Side-chain swaps in a minibinder against a nuclear transport factor 2 family protein

A loop proline, its side chain closed into a rigid ring, is the most distinctive residue at this site on the target, a nuclear transport factor 2 family protein from Mycobacteriales. The minibinder has 92 residues, and each mutant is made from, and compared with, the best design so far. All structures and outcomes here are computed, and none has been measured in the lab.

Target sequence: MTDVTPGKLASDLAQAFGKPDAMADLLTDDVTWWISPTIPPEIMANESAGRETIRTNMQKVFSLLYNADSVRVTVKNAISEGTSGAVRFTLNAEFPNGGAYENEYTVWVEVVDGLISQVWEYCDAAWAVVQMQAAGIDIQPAGA

Starting binder: SEVAAMYKFYYALAKYSVAMYRSGVKEGSKDKLRRLLKRVKKAIKMLDEDFEDVMNNDDISDEEKRNAKKSHKKISKILKKLKKKIKEELAQ

Modelled complex:
């Protein structure tokens, strides 16, 4: 018997950033994932659906854009209300050229039958773009 | 569309990879070039797998499949040329 709360699942999701198989194990087959519309779609689609699509997108980003073994997640707080959970966390990573990436995230989840069925991801998109540009990645904020 | 966004990702990655190559050559860093070579090889493999999935998906329109062929050819050419240049630089 599992006493997993939505906040615990949100925290587990955060810890699974950069770990695509572990992340997929937390998701329903028909999961939806929304990311703030100012995140450049070259990094990750602003809306995506399906466990395998999410797993693959995560794999691409963290294996190709970052030094994958450099990803660290620090959970700051997680809360639950009903079937909803939310988490605040810091993600640290290293670009291939050695430049640092650090950002603050808040992620909201909806839970069905012990699995995450919907994800809303927020971070400081402007700060993400600034750091990627400083690392030599030629990107612009979505909608620019 | 998800197909278009996917190829935009690969195109941005290809441009980024060229910039990393230039940096690695300028610095004389074989370690940076070896790491880049591994990523470029992986990117080519993933690009080819994604292309195959697009072309085998009956729910994707003929127009989108035609656009995917053009994108794949363009991006694959960039990455394969880069792979060759990295190998040549490492052999010096």
């Amino acid at each position: 018997m599992t006493d997993v709360t939505p906040g615990k699942l949100a925290s587990d999701l955060a810890q699974a950033f950069g770990k695509p198989d572990a992340m997929a194990d937390l998701l329903t087959d028909d999961v939806t994932w929304w990311i703030s519309p100012t995140i450049p779609p070259e990094i990750m689609a602003n809306e995506s659906a399906g466990r395998e699509t999410i797993r693959t997108n995560m794999q691409k980003v963290f294996s190709l854009l970052y030094n994958a073994d450099s990803v660290r997640v620090t959970v700051k707080n997680a809360i639950s209300e009903g079937t909803s959970g939310a988490v605040r966390f810091t993600l640290n990573a290293e670009f291939p050229n050695g430049g640092a990436y650090e950002n603050e995230y808040t992620v909201w989840v909806e839970v069905v039958d012990g699995l995450i069925s919907q994800v809303w991801e927020y971070c400081d998109a402007a700060w993400a773009v600034v750091q990627m540009q400083a690392a030599g990645i030629d990107i612009q904020p979505a909608g620019a | 569309s998800e197909v278009a966004a996917m190829y935009k990702f690969y195109y941005a990655l290809a441009k980024y990879s060229v910039a990393m190559y230039r940096s690695g050559v300028k610095e004389g860093s074989k370690d940076k070039l070896r790491r880049l070579l591994k990523r470029v090889k992986k990117a080519i493999k993933m690009l080819d797998e994604d292309f195959e999935d697009v072309m085998n998906n009956d729910d994707i329109s003929d127009e989108e499949k035609r656009n995917a062929k053009k994108s794949h050819k363009k991006i694959s050419k960039i990455l394969k040329k880069l792979k060759k240049k990295i190998k040549e630089e490492l052999a010096q």

The first mutant, L13→K, ranks lower than the start. Neither version settles into a reliable pose, so contacts cannot explain the result. The swap puts a charge in place of a hydrophobic side chain on the binder's first helix, which may be the cost. The start remains the best design so far.

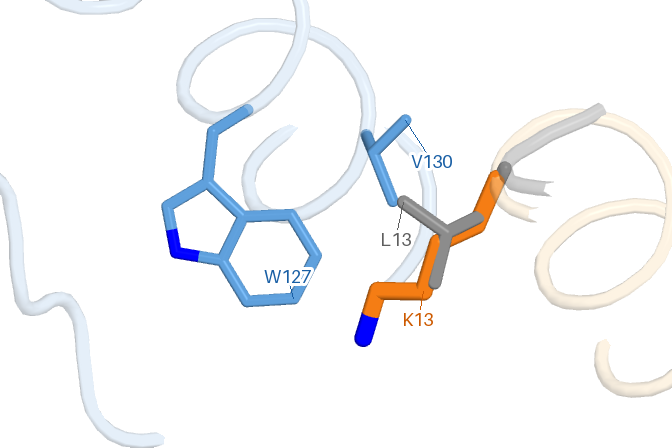
L13→K with the old binder laid onto the new pose, showing the old side chain in gray, the new one in orange and target W127 and V130 in blue. The close-ups each come from a single predicted structure, whose polar contacts are dashed; the description keeps to bonds found in a majority of the models.

With L13→I, predicted binding is far stronger. Where the start has no dependable placement, binder I13 now rests against L64 on a target helix. Isoleucine is as large as leucine and similarly hydrophobic, but it branches closer to the backbone, so the gain probably comes from shape. This swap is carried forward.

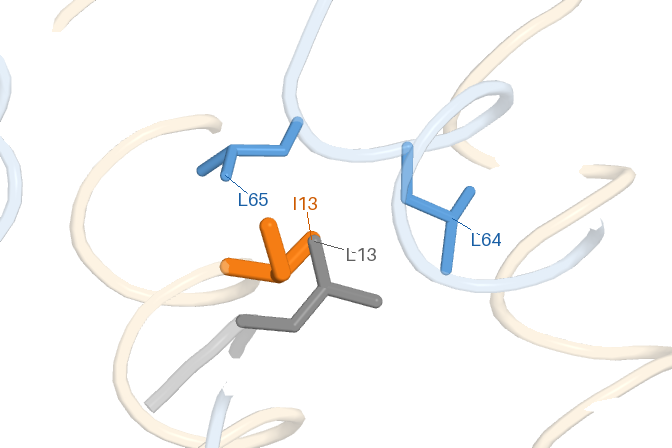
L13→I beside target L64 and L65.

R35→K, on the binder's second helix, is expected to reduce affinity. Neither side chain holds a lasting contact with the target in this pose, and both are positive, so the interface offers no clear explanation. Arginine stays.

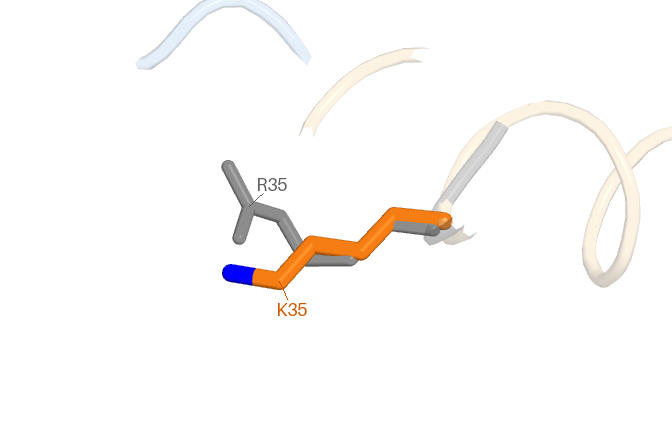
R35→K, with no target residue close enough to draw.

After R39→S, one turn further along, the modelled interface improves. The arginine lies against target L64 and P96 and hydrogen bonds to N67, whereas the serine touches only P96. The pose also shifts. Binder E2 gains a hydrogen bond to target T53, and binder M6 and Y10 meet target K60 and L64, respectively. In exchange, binder A5, F9 and K15 leave target P41, E42 and D138. Removing bulk seems to let the binder seat itself more favorably, and S39 joins I13 in the best design so far.

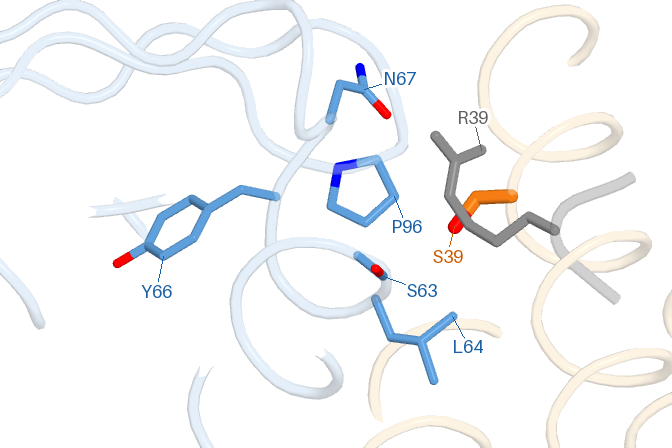
R39→S with target S63, L64, Y66, N67 and P96.

D50→S leaves the ranking about where it was. The aspartate on the second helix forms a salt bridge with target K60, which the serine only grazes. That charge pair apparently adds little, perhaps because water competes for both partners. D50 is retained.

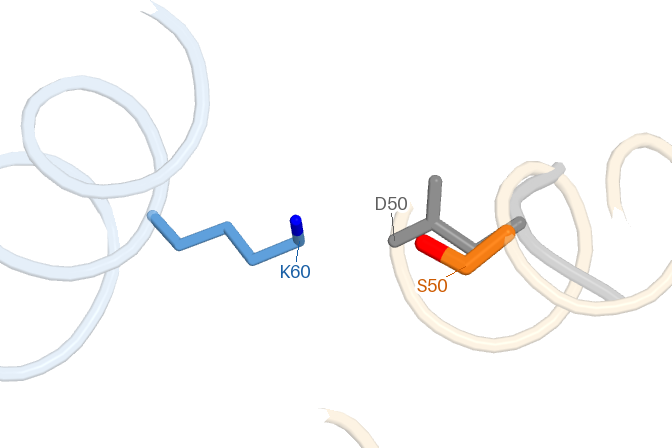
D50→S next to target K60.

For Y16→F, predicted binding is essentially unchanged. The tyrosine on the first helix sits among target I43, L65, M132 and I137, while phenylalanine contacts L65, I137 and I139. Either ring suits these hydrophobic neighbors, which suggests that the hydroxyl is dispensable. With no gain, the swap is not kept.

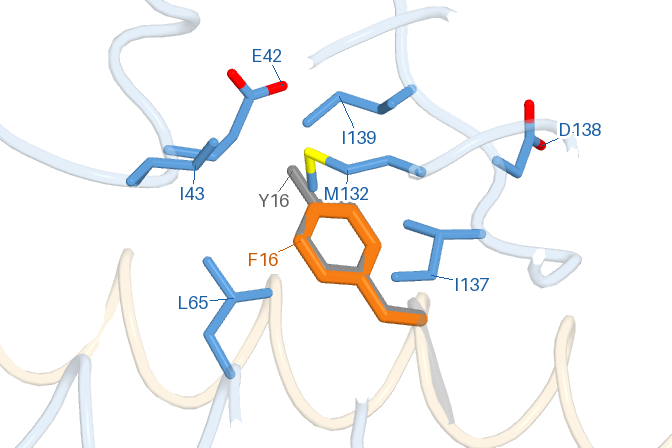
Y16→F among target residues including I43, L65, M132, I137 and I139.

The K26→D mutant ranks about level with the best design so far. This first-helix position makes no persistent contact with the target in either form, which probably explains why even a charge reversal passes unnoticed. Lysine remains.

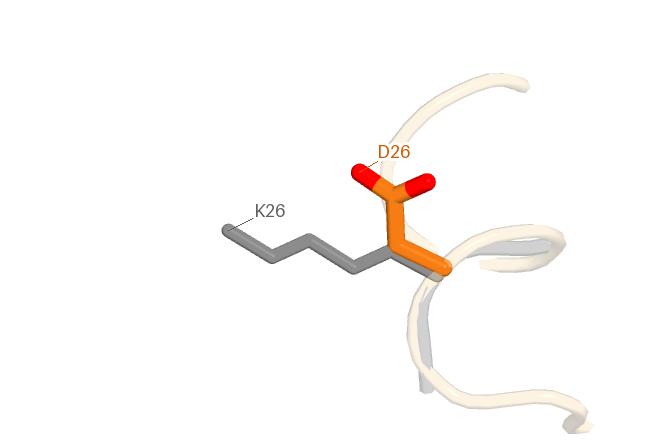
K26→D, with no target residue within drawing range.

S39→V makes the modelled interface deteriorate sharply. The serine sits against target P96, but the valine contacts L64 instead. Pairing valine with leucine looks attractive on paper, yet a branched side chain may crowd this spot. Since arginine also ranks below serine, a small polar residue seems to fit best, and S39 stays.

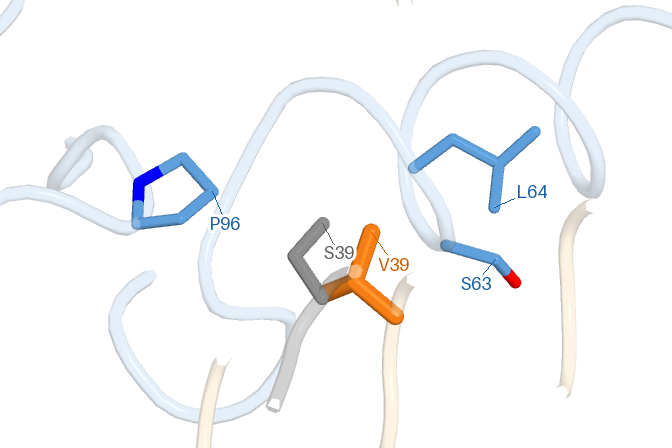
S39→V near target S63, L64 and P96.

M20→Q is expected to reduce affinity greatly. The methionine reaches from the first helix to target loop residues P96, N97 and I137. Glutamine touches P96, G136 and I137 and hydrogen bonds to the N97 backbone, but binder A12 loses target E42 and binder Y16 loses target L65. The new bond presumably cannot repay the cost of putting an amide against nonpolar side chains and loosening nearby packing. Methionine is kept.

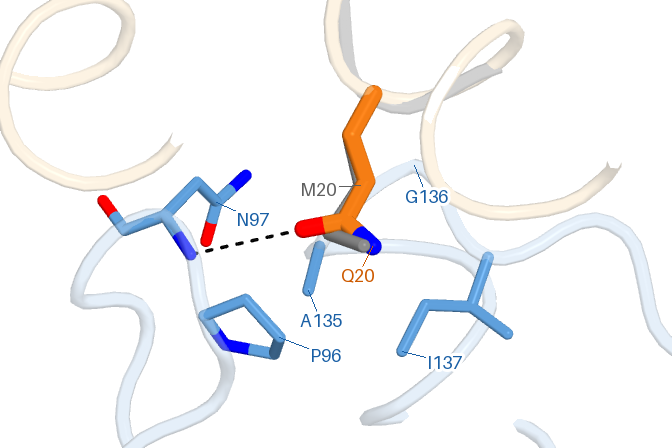
M20→Q with target P96, N97, A135, G136 and I137.

With K32→Y on the second helix, the design ranks far lower. Both residues lie against target N97, so the local contact says little. Elsewhere, binder Y16 again parts from target L65, hinting that the bulky ring disturbs how the neighboring helix sits. The swap is dropped.

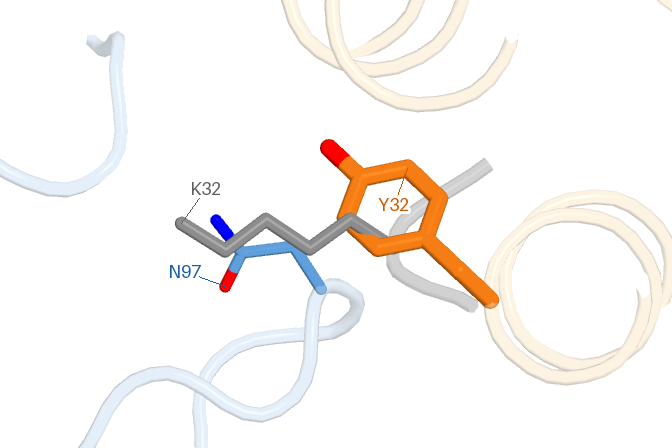
K32→Y beside target N97.

L36→I has no appreciable effect on predicted binding. The leucine, also on the second helix, only brushes target P96 and N97, while isoleucine settles against N97. Binder Y16 trades target I43 for I139, binder R35 loses the salt bridge it makes with target E94 in the current pose, and binder S39 leaves P96. These changes seem to balance out, and L36 stays.

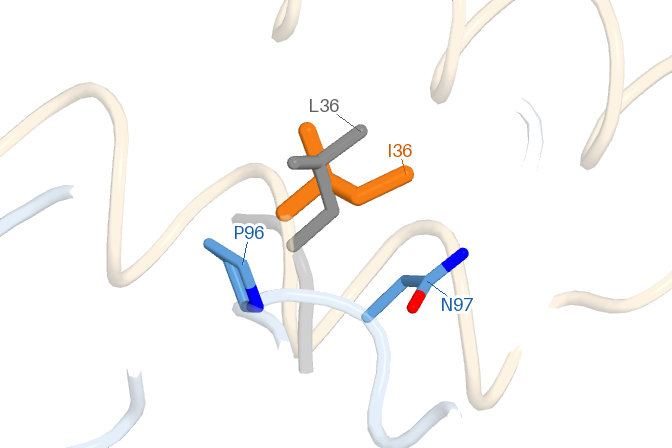
L36→I alongside target P96 and N97.

Predicted binding is much weaker with K32→T. Threonine still touches target N97, but the first helix rearranges its contacts: binder Y16 gains target F95 and P96 and loses I43, while binder M6 and M20 lose target K60 and I137, respectively. As both a large and a small neutral residue fare badly here, lysine's charge or flexible reach may be what matters. K32 is retained.

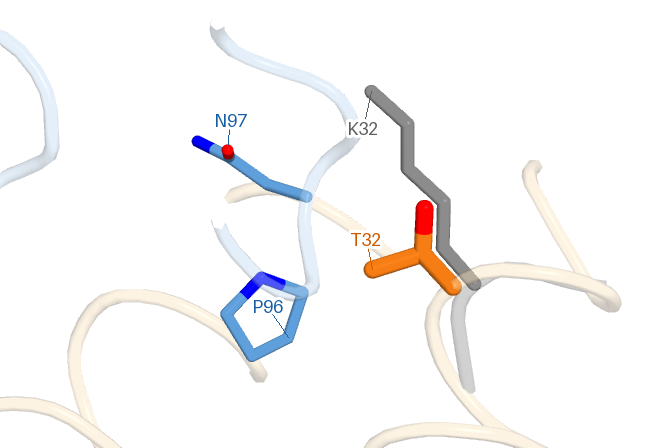
K32→T near target P96 and N97, with the old binder laid onto the new pose.

L36→M ranks about the same as the best design so far. Methionine makes fuller contact with target P96 and N97 than leucine's glancing touch, but binder S39 comes off P96. One contact may simply be standing in for another, and the swap is not adopted.

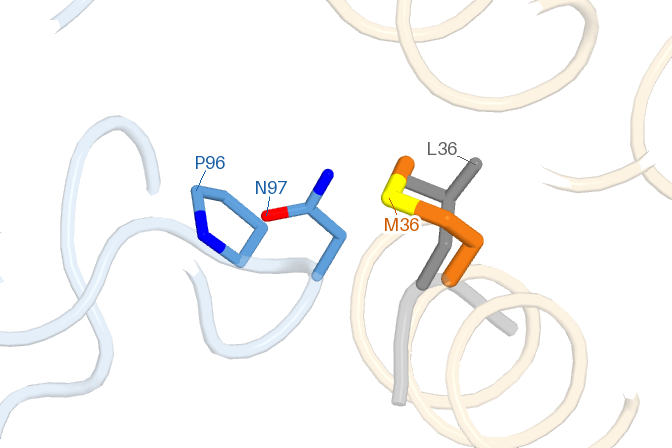
L36→M alongside target P96 and N97.

On making A19→K, the modelled interface deteriorates badly. The alanine on the first helix tucks against target I137 and D138, whereas lysine hydrogen bonds to the backbone of G136. The pose shifts, reversing the exchange seen with R39→S. Binder A5, F9 and K15 regain target P41, E42 and D138, while binder E2, M6 and Y10 give up T53, K60 and L64. There is probably too little room for a long side chain in the preferred pose, so alanine stays.

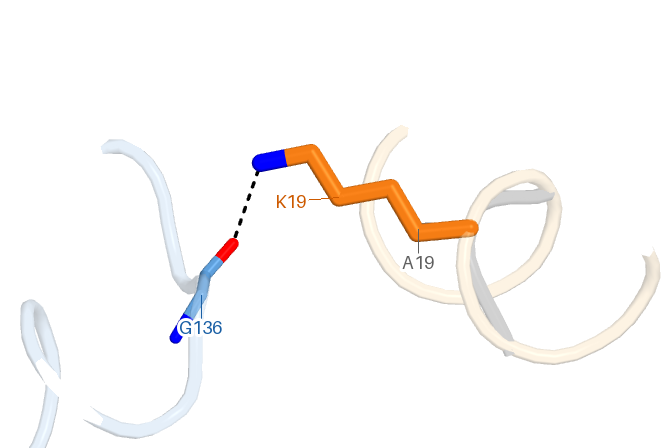
A19→K by target G136, with the old binder laid onto the new pose.

R34→E is expected to leave affinity much as it is. Neither residue engages the target consistently from this second-helix position, so the sign of its charge appears unimportant. R34 remains.

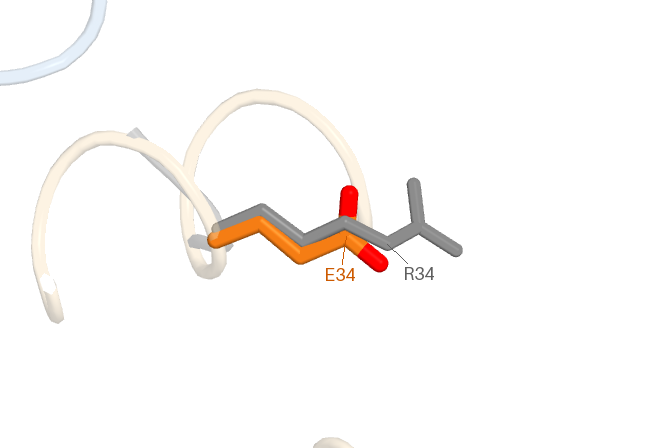
R34→E, with no target residue near enough to show.

With R35→Q, the ranking holds steady. In this pose the arginine forms a salt bridge with target E94 and leans on N97. Glutamine keeps only the N97 contact, and binder Y16 picks up target I139. The bridge therefore looks dispensable, though the swap earns no place. The earlier lysine mutant predates the pose change at S39, so the two are not directly comparable.

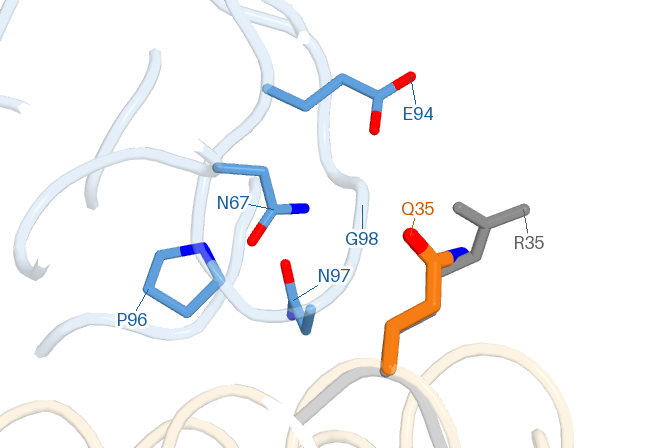
R35→Q with target N67, E94, P96, N97 and G98.

The overall best design is L13→I + R39→S, which ranks far higher than the start and has a confidently predicted interface.

Final binder: SEVAAMYKFYYAIAKYSVAMYRSGVKEGSKDKLRRLLKSVKKAIKMLDEDFEDVMNNDDISDEEKRNAKKSHKKISKILKKLKKKIKEELAQ

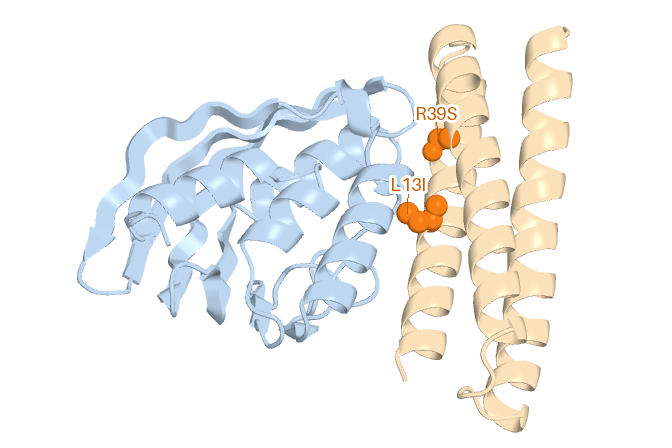
The whole final complex, with the target in pale blue, the binder in pale orange and the side chains from L13→I + R39→S as orange spheres.

For this target, the predictions favor a hydrophobic face on the binder's first helix. Binder F9, Y10 and I13 gather around target L64, with I13 also reaching L65 and M6 lying against target K60. Isoleucine is strongly preferred to leucine or lysine at position 13. Further along, either tyrosine or phenylalanine at 16 spans target L65 and I137, while a small alanine at 19 and a nonpolar methionine at 20 fit against the target's loops.

On the second helix, the predictions favor lysine at 32 beside target N97 and a small serine at 39 against target P96. Position 36 accepts leucine, isoleucine or methionine. Binder K42 and M46 also cover target S63 and L64, although their preferences are untested, as are those of binder E2, M6, F9, Y10 and A12. The salt bridges from binder R35 and D50 can each be given up with little predicted effect, and positions 26 and 34 tolerate charge reversal.

The swaps to avoid, going by the models, are lysine at 13 or 19, glutamine at 20, tyrosine or threonine at 32, and arginine or valine at 39, with lysine at 35 also disfavored in the earlier pose. At positions 19, 20 and 39, the side chain that hydrogen bonds to the target ranks below one that simply fits against it, so the predictions favor preserving the packing along the whole binding face over adding a local polar contact.